Side chains at a minibinder interface

A proline sits in one helix of the target, flanked by aromatic rings and an arginine. The target is 2-amino-1-hydroxyethylphosphonate dioxygenase (glycine-forming), and a 70-residue helical minibinder is modelled against this patch. All structures and binding effects here are computed, and confirming them would take experiments.

Target sequence: MALSVSDIRSLFEQYGDMAYSGEPVTQLEHALQSAALAEEAGAGDELVVAAFLHDLGHLLNLQGETPTERGIDDLHQYFALPFLRAVLPDAVLEPIRLHVDAKRCLCAIDDAYFGQLSADSVRSLELQGGIFTREEAEAFVQKPYAQDALRLRKWDDRAKEKNRTTPDLHHYLDVVERVVRKRVVV

Starting binder: MSREELYRELRRLLEILEREARGADASLREFAAAIIEDVNKIDDIRIAVRLARKILRAFRRHLRAKAAAQ

Computed backbone of the complex, before any changes:
Amino acid sequence: MALSVSDIRSLFEQYGDMAYSGEPVTQLEHALQSAALAEEAGAGDELVVAAFLHDLGHLLNLQGETPTERGIDDLHQYFALPFLRAVLPDAVLEPIRLHVDAKRCLCAIDDAYFGQLSADSVRSLELQGGIFTREEAEAFVQKPYAQDALRLRKWDDRAKEKNRTTPDLHHYLDVVERVVRKRVVV
Amino acid sequence: MSREELYRELRRLLEILEREARGADASLREFAAAIIEDVNKIDDIRIAVRLARKILRAFRRHLRAKAAAQ
């Protein structure tokens, strides 16, 4: 069943206080900081929503939808997409789908980027397939929305700041509603 | 699993999803179509199979919960 804005609110209210893996922020704080960085950069509403929702798959996994096994990537960038596709456009969904591979791409094309990753991000990189080859990185950058995914990944990396002031959950749920209303099925 | 076995497994999982969706309401049929579209966008067949299994489990859980509510 497709997620409504109310369902998204409930996921954050129920699971948003859980720790964001190895970082000094909760899942909700990480989502809010990612969205705020997108807004501060002047991104359109769709990319702000992509930043806000990019880790929603983790919250769906915390609902206990699938078994958890040690050393297995949870596929969060993919798992949320079917729940959102009926209500959100590709301009939201494609940056989310690509943001994990964007990390793999940045490691391949920016010599300094790997050294800037947190310890948890380095560990998850290996579970997610490792650094792209040059050929893989070249193919990635040609994909529609790849540049948005690269921007999103950099905000994702920075959205780990203890006590950062951001707009609240209600603010970004309003942005989600604007994007949902804009997507009129004809 | 070999690459060929993984493609066969993916097809099997998506066929199960399509079959079970035929008996579901419009909202769940739309959700199943979205799953198939998203899974088919995944380049790595190992990831596609893992995702299809994960989502089929969630889809069946929703079907069972909906049936129990009736």

That proline is P82. At the start, binder helix 2 covers it and the target's M1, F83 and R85, while helix 3 lies against the target's L75, Y78 and F79. Each trial alters the best design so far, initially the starting binder.

1. Can you say whether D38W/I47W raises predicted binding? Prediction: it doesn't; it lowers it. Binder D38 in helix 2 forms a salt bridge with target R85, and I47 in helix 3 rests against target Y78. The variant has no reliable modelled placement. Lost charge and added bulk are both plausible causes, and neither substitution is kept.

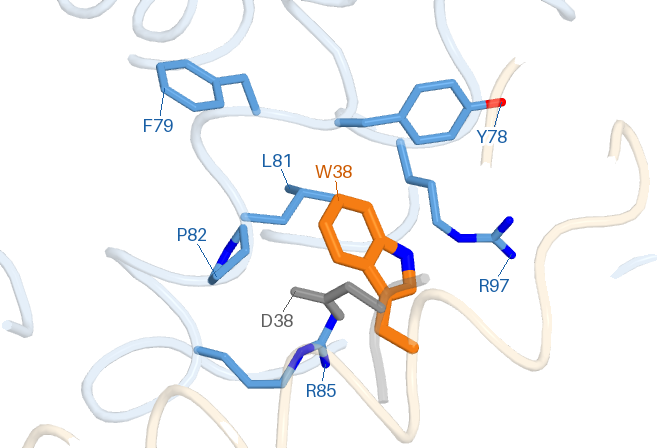
D38W is overlaid on the earlier design's pose, with the old side chain gray, the new one orange, and target residues including L81, P82 and R85 blue. Here and below, any dashes link polar atoms that lie close in one sampled model; some don't hold up in repeat predictions, and the text doesn't count them.

2. Does K54W make this a weaker binder in the model? Prediction: yes, weaker. From helix 3, binder K54 hydrogen-bonds to target N61 and T66 and lies against F79. The variant's pose is uncertain, but a rigid ring probably cannot reproduce lysine's pairing of a flexible nonpolar stem with a polar tip. K54 stays.

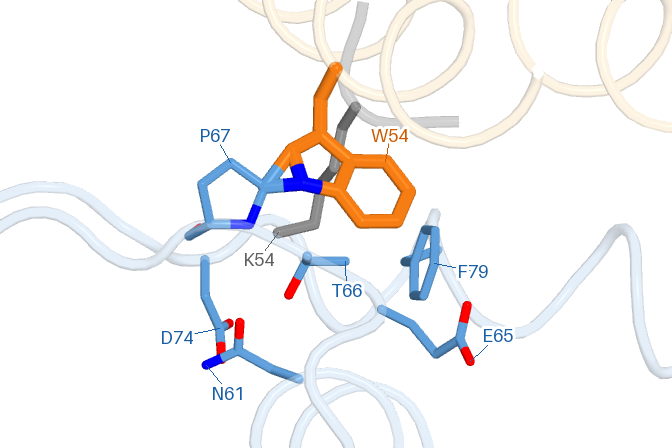
K54W is shown with target N61, T66, D74 and F79.

3. Is it true that K41W/R50N would leave modelled binding unaffected? Prediction: no, binding would drop. Binder K41 in helix 2 pairs with target E94 and contacts R97, while R50 in helix 3 hydrogen-bonds to the target's D73 backbone and touches L75. No dependable pose emerges. Either replacement could break a polar link, and both are dropped.

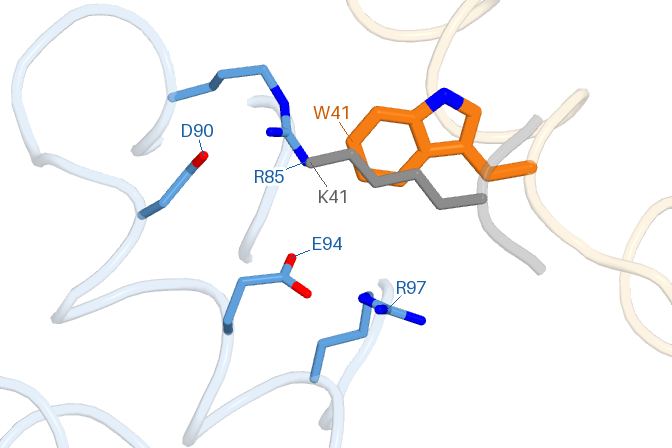
K41W is shown with target R85, D90, E94 and R97.

4. Does K41Y/K54Q raise computed binding? Prediction: it doesn't; it lowers it. Tyrosine has no positive charge to offer target E94, and glutamine may be too short to reach target N61 and T66 as lysine does. Both explanations are inferences, since the variant cannot be placed with confidence. The binder keeps both lysines.

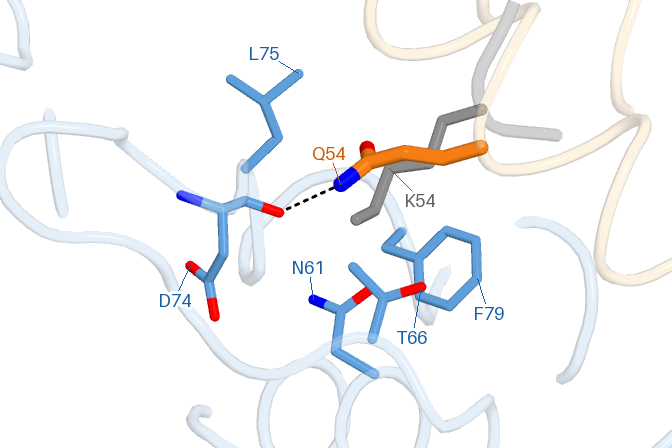
K54Q appears beside target N61, T66 and F79.

5. Is D43E/I47P expected to make this a weaker binder? Prediction: no, a much stronger one. In the binder's loop, E43 keeps the salt bridge that D43 makes with target K143. Early in helix 3, P47 gives up isoleucine's contact with target Y78 and only grazes L75. Elsewhere, binder E37 gains a salt bridge with target R85. The longer acid or the proline may let the binder settle differently, though this trial cannot divide the credit. Both are carried forward.

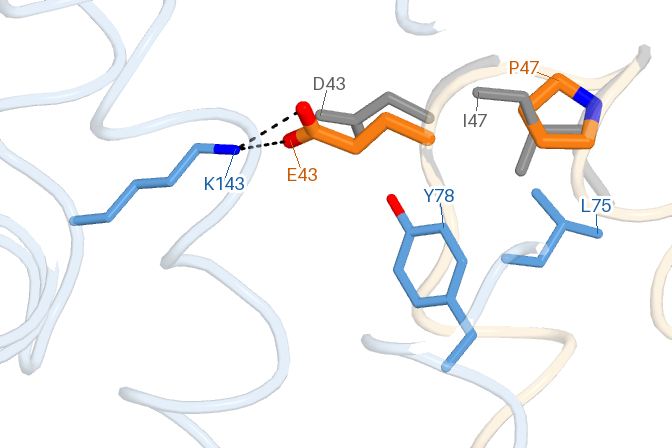
I47P and D43E are shown with target L75, Y78 and K143.

6. Would E43K leave predicted binding unaffected? Prediction: no, binding would drop sharply. The binder's loop glutamate pairs with target K143, and lysine reverses its charge. The variant has no trustworthy pose, but turning attraction into repulsion is a likely explanation. E43 stays.

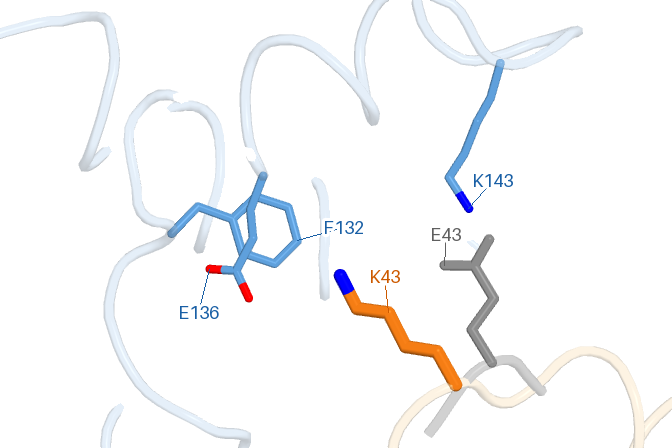
E43K appears with target F132, E136 and K143.

7. Can you say whether D38W alone raises modelled binding? Prediction: it doesn't; it lowers it greatly. In the best design so far, D38 nestles against target L81, P82 and R85 and pairs with the arginine's charge. With tryptophan the placement is uncertain, as in trial 1, suggesting that this spot suits a small acid. D38 is retained.

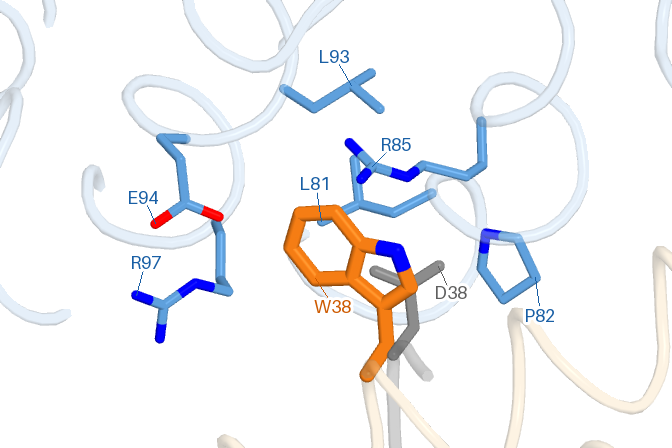
D38W is shown among target L81, P82, R85 and R97.

8. Does A34G make this a weaker binder in the model? Prediction: yes, far weaker. Binder A34 in helix 2 sits against target P82 and R85, whereas glycine hardly reaches R85. Binder E37 and D38 also lose packing, and K41 comes near the like charge of target R97. The alanine's methyl group probably both fills space and steadies the helix, and it stays.

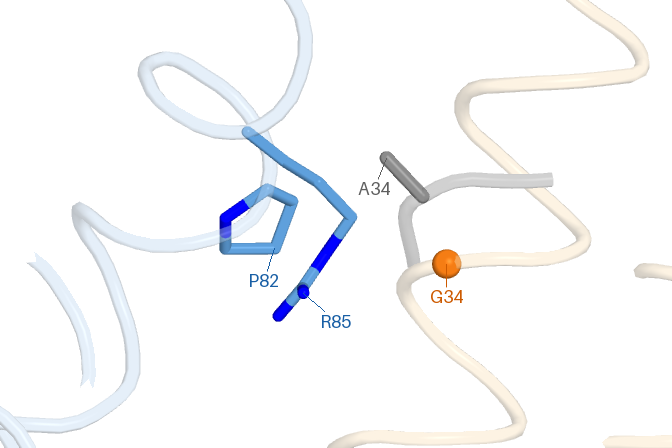
A34G appears beside target P82 and R85.

9. Is it true that R50I/K54S would leave computed binding unaffected? Prediction: no, binding would fall steeply. These long helix 3 side chains hydrogen-bond to the target's D73 backbone and N61, and lean on its L75 and F79. Shorter replacements presumably cannot do the same, although no reliable pose shows this and their effects cannot be separated. Neither is kept.

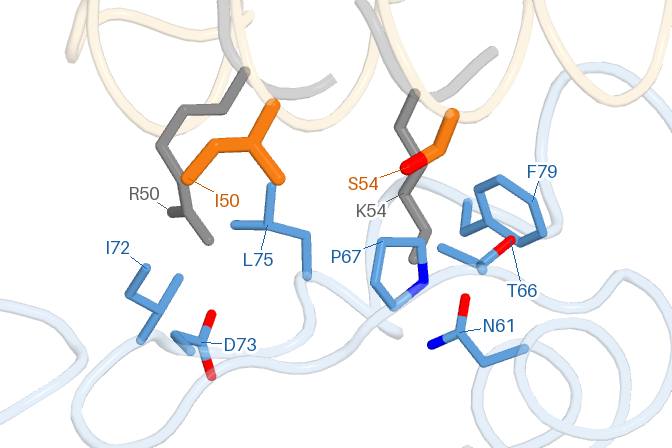
K54S and R50I are shown with target N61, D73, L75 and F79.

10. Does F31W raise predicted binding? Prediction: it doesn't; it lowers it greatly. Binder F31 in helix 2 fits against target M1, P82 and F83. Tryptophan keeps those partners and even adds a hydrogen bond to the P82 backbone, so the contacts do not explain the loss. The larger ring may fit with strain. F31 stays.

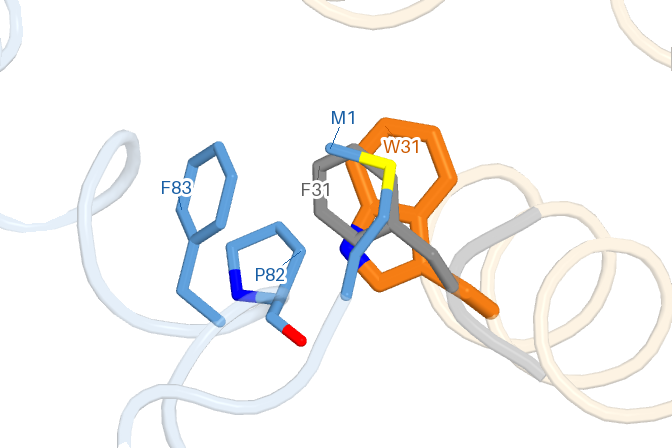
F31W appears with target M1, P82 and F83.

11. Is F31M/E43D expected to make this a weaker binder? Prediction: yes, much weaker. Binder M31 keeps phenylalanine's partners and adds target A2, while D43 still pairs with target K143. However, binder A34 loses its contact with target P82, and E37 loses its packing and salt bridge with target R85. Either the missing ring or the shorter acid might shift helix 2, and both substitutions are dropped.

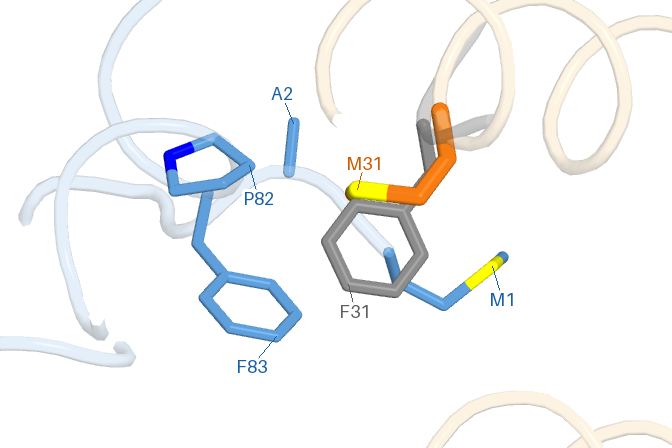
F31M is shown with target M1, A2, P82 and F83.

12. Would K41M/I55R leave modelled binding unaffected? Prediction: no, binding would drop sharply. Methionine cannot keep binder K41's salt bridge with target E94. In helix 3, arginine puts a long, charged side chain where I55 meets the target's nonpolar F79 and P82. Either could be responsible, and the variant's pose is unresolved. Neither is adopted.

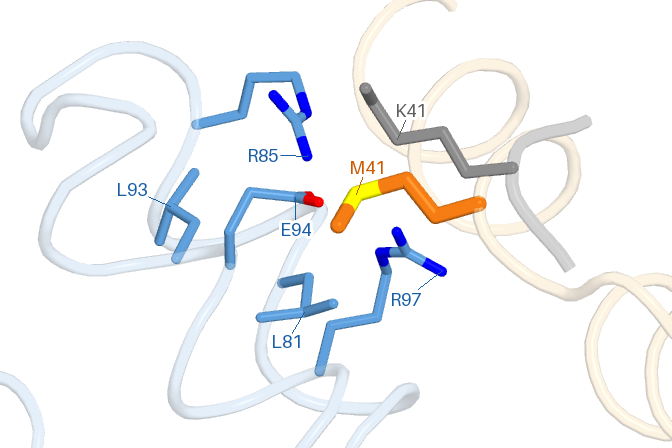
K41M is overlaid on the earlier design's pose, with target R85, E94 and R97.

13. Can you say whether H62L raises computed binding? Prediction: it doesn't; binding is about flat. Binder H62, late in helix 3, rests on target M1, which leucine only brushes. This contact with the end of the target chain seems to contribute little, and H62 remains.

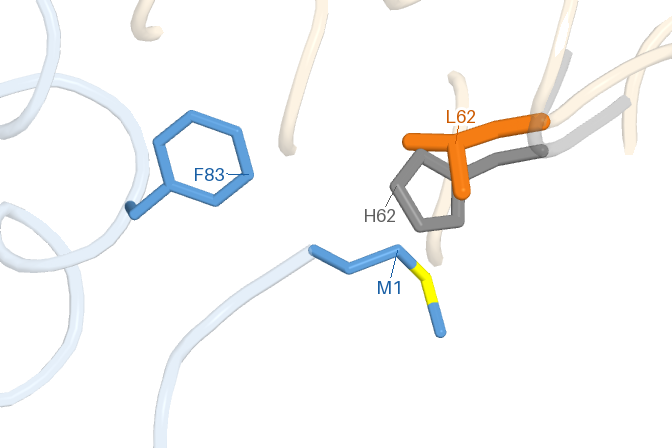
H62L appears with target M1 and F83.

14. Does I55S make this a weaker binder in the model? Prediction: no, a stronger one. Binder I55 contacts target F79 and P82, whereas serine scarcely meets F79. In exchange, binder A58 settles on F79, K54 regains its hydrogen bond to target T66, and S27 reaches target M1. A smaller side chain may let the surrounding residues seat better. I55S is carried forward.

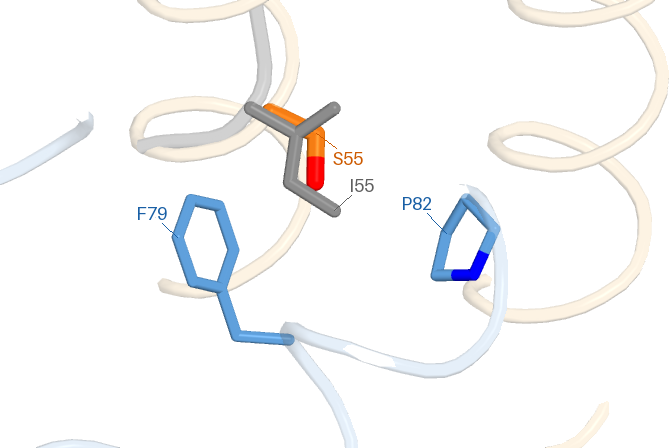
I55S is shown beside target F79 and P82.

15. Is it true that F31L/E37N would leave predicted binding unaffected? Prediction: no, binding would drop. In binder helix 2, L31 holds target P82 and F83 but loses M1, and neutral N37 gives up the salt bridge with target R85. Binder contacts with target A86, L81 and E65 also disappear, although L51 gains one with target L75. Lost ring surface, lost charge or both may explain the drop, and neither substitution is kept.

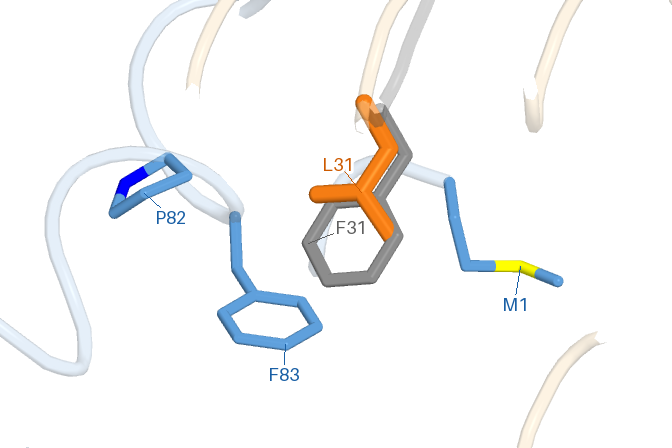
F31L appears with target M1, P82 and F83.

16. Does A33E/A58S raise modelled binding? Prediction: it doesn't; binding is essentially flat. Binder position 33 in helix 2 has no lasting target contact with either side chain. In helix 3, S58 keeps alanine's contact with target F79 and adds a hydrogen bond to E65, but binder K54 loses its bonds to target T66 and the D74 backbone. Gain and loss may cancel, and the pair is not adopted.

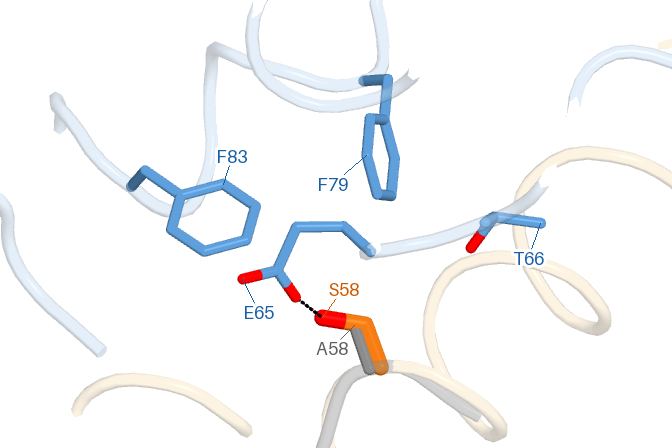
A58S is shown with target E65, T66, F79 and F83.

The best design overall carries D43E/I47P/I55S. It is predicted to bind far better than the start, and its interface is modelled with confidence.

Final binder: MSREELYRELRRLLEILEREARGADASLREFAAAIIEDVNKIEDIRPAVRLARKSLRAFRRHLRAKAAAQ

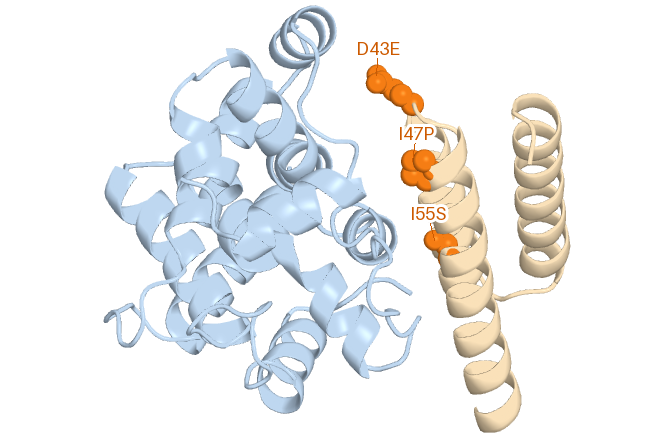
The final complex shows the target in pale blue and the binder in pale orange, with the side chains changed by D43E/I47P/I55S as orange spheres.

What does this target want from a binder? Around its P82 and F83, the predictions favor a close nonpolar fit: phenylalanine at binder position 31 and alanine at 34. Alongside, they favor complementary charges, with binder E37 and D38 facing target R85, K41 facing target E94, and E43 facing target K143. On helix 3, they favor the long, hydrogen-bonding R50 and K54, and a small serine at 55 near target F79. Support for E37, K41 and R50 comes only from paired substitutions, and proline at 47 is favored in combination with E43.

The predictions argue against tryptophan at 31, 38 or 54, glycine at 34, and a positive charge at 43. They also favor judging a side chain by the whole interface: W31 adds a hydrogen bond yet lowers predicted binding, while S55 gives up contact and raises it.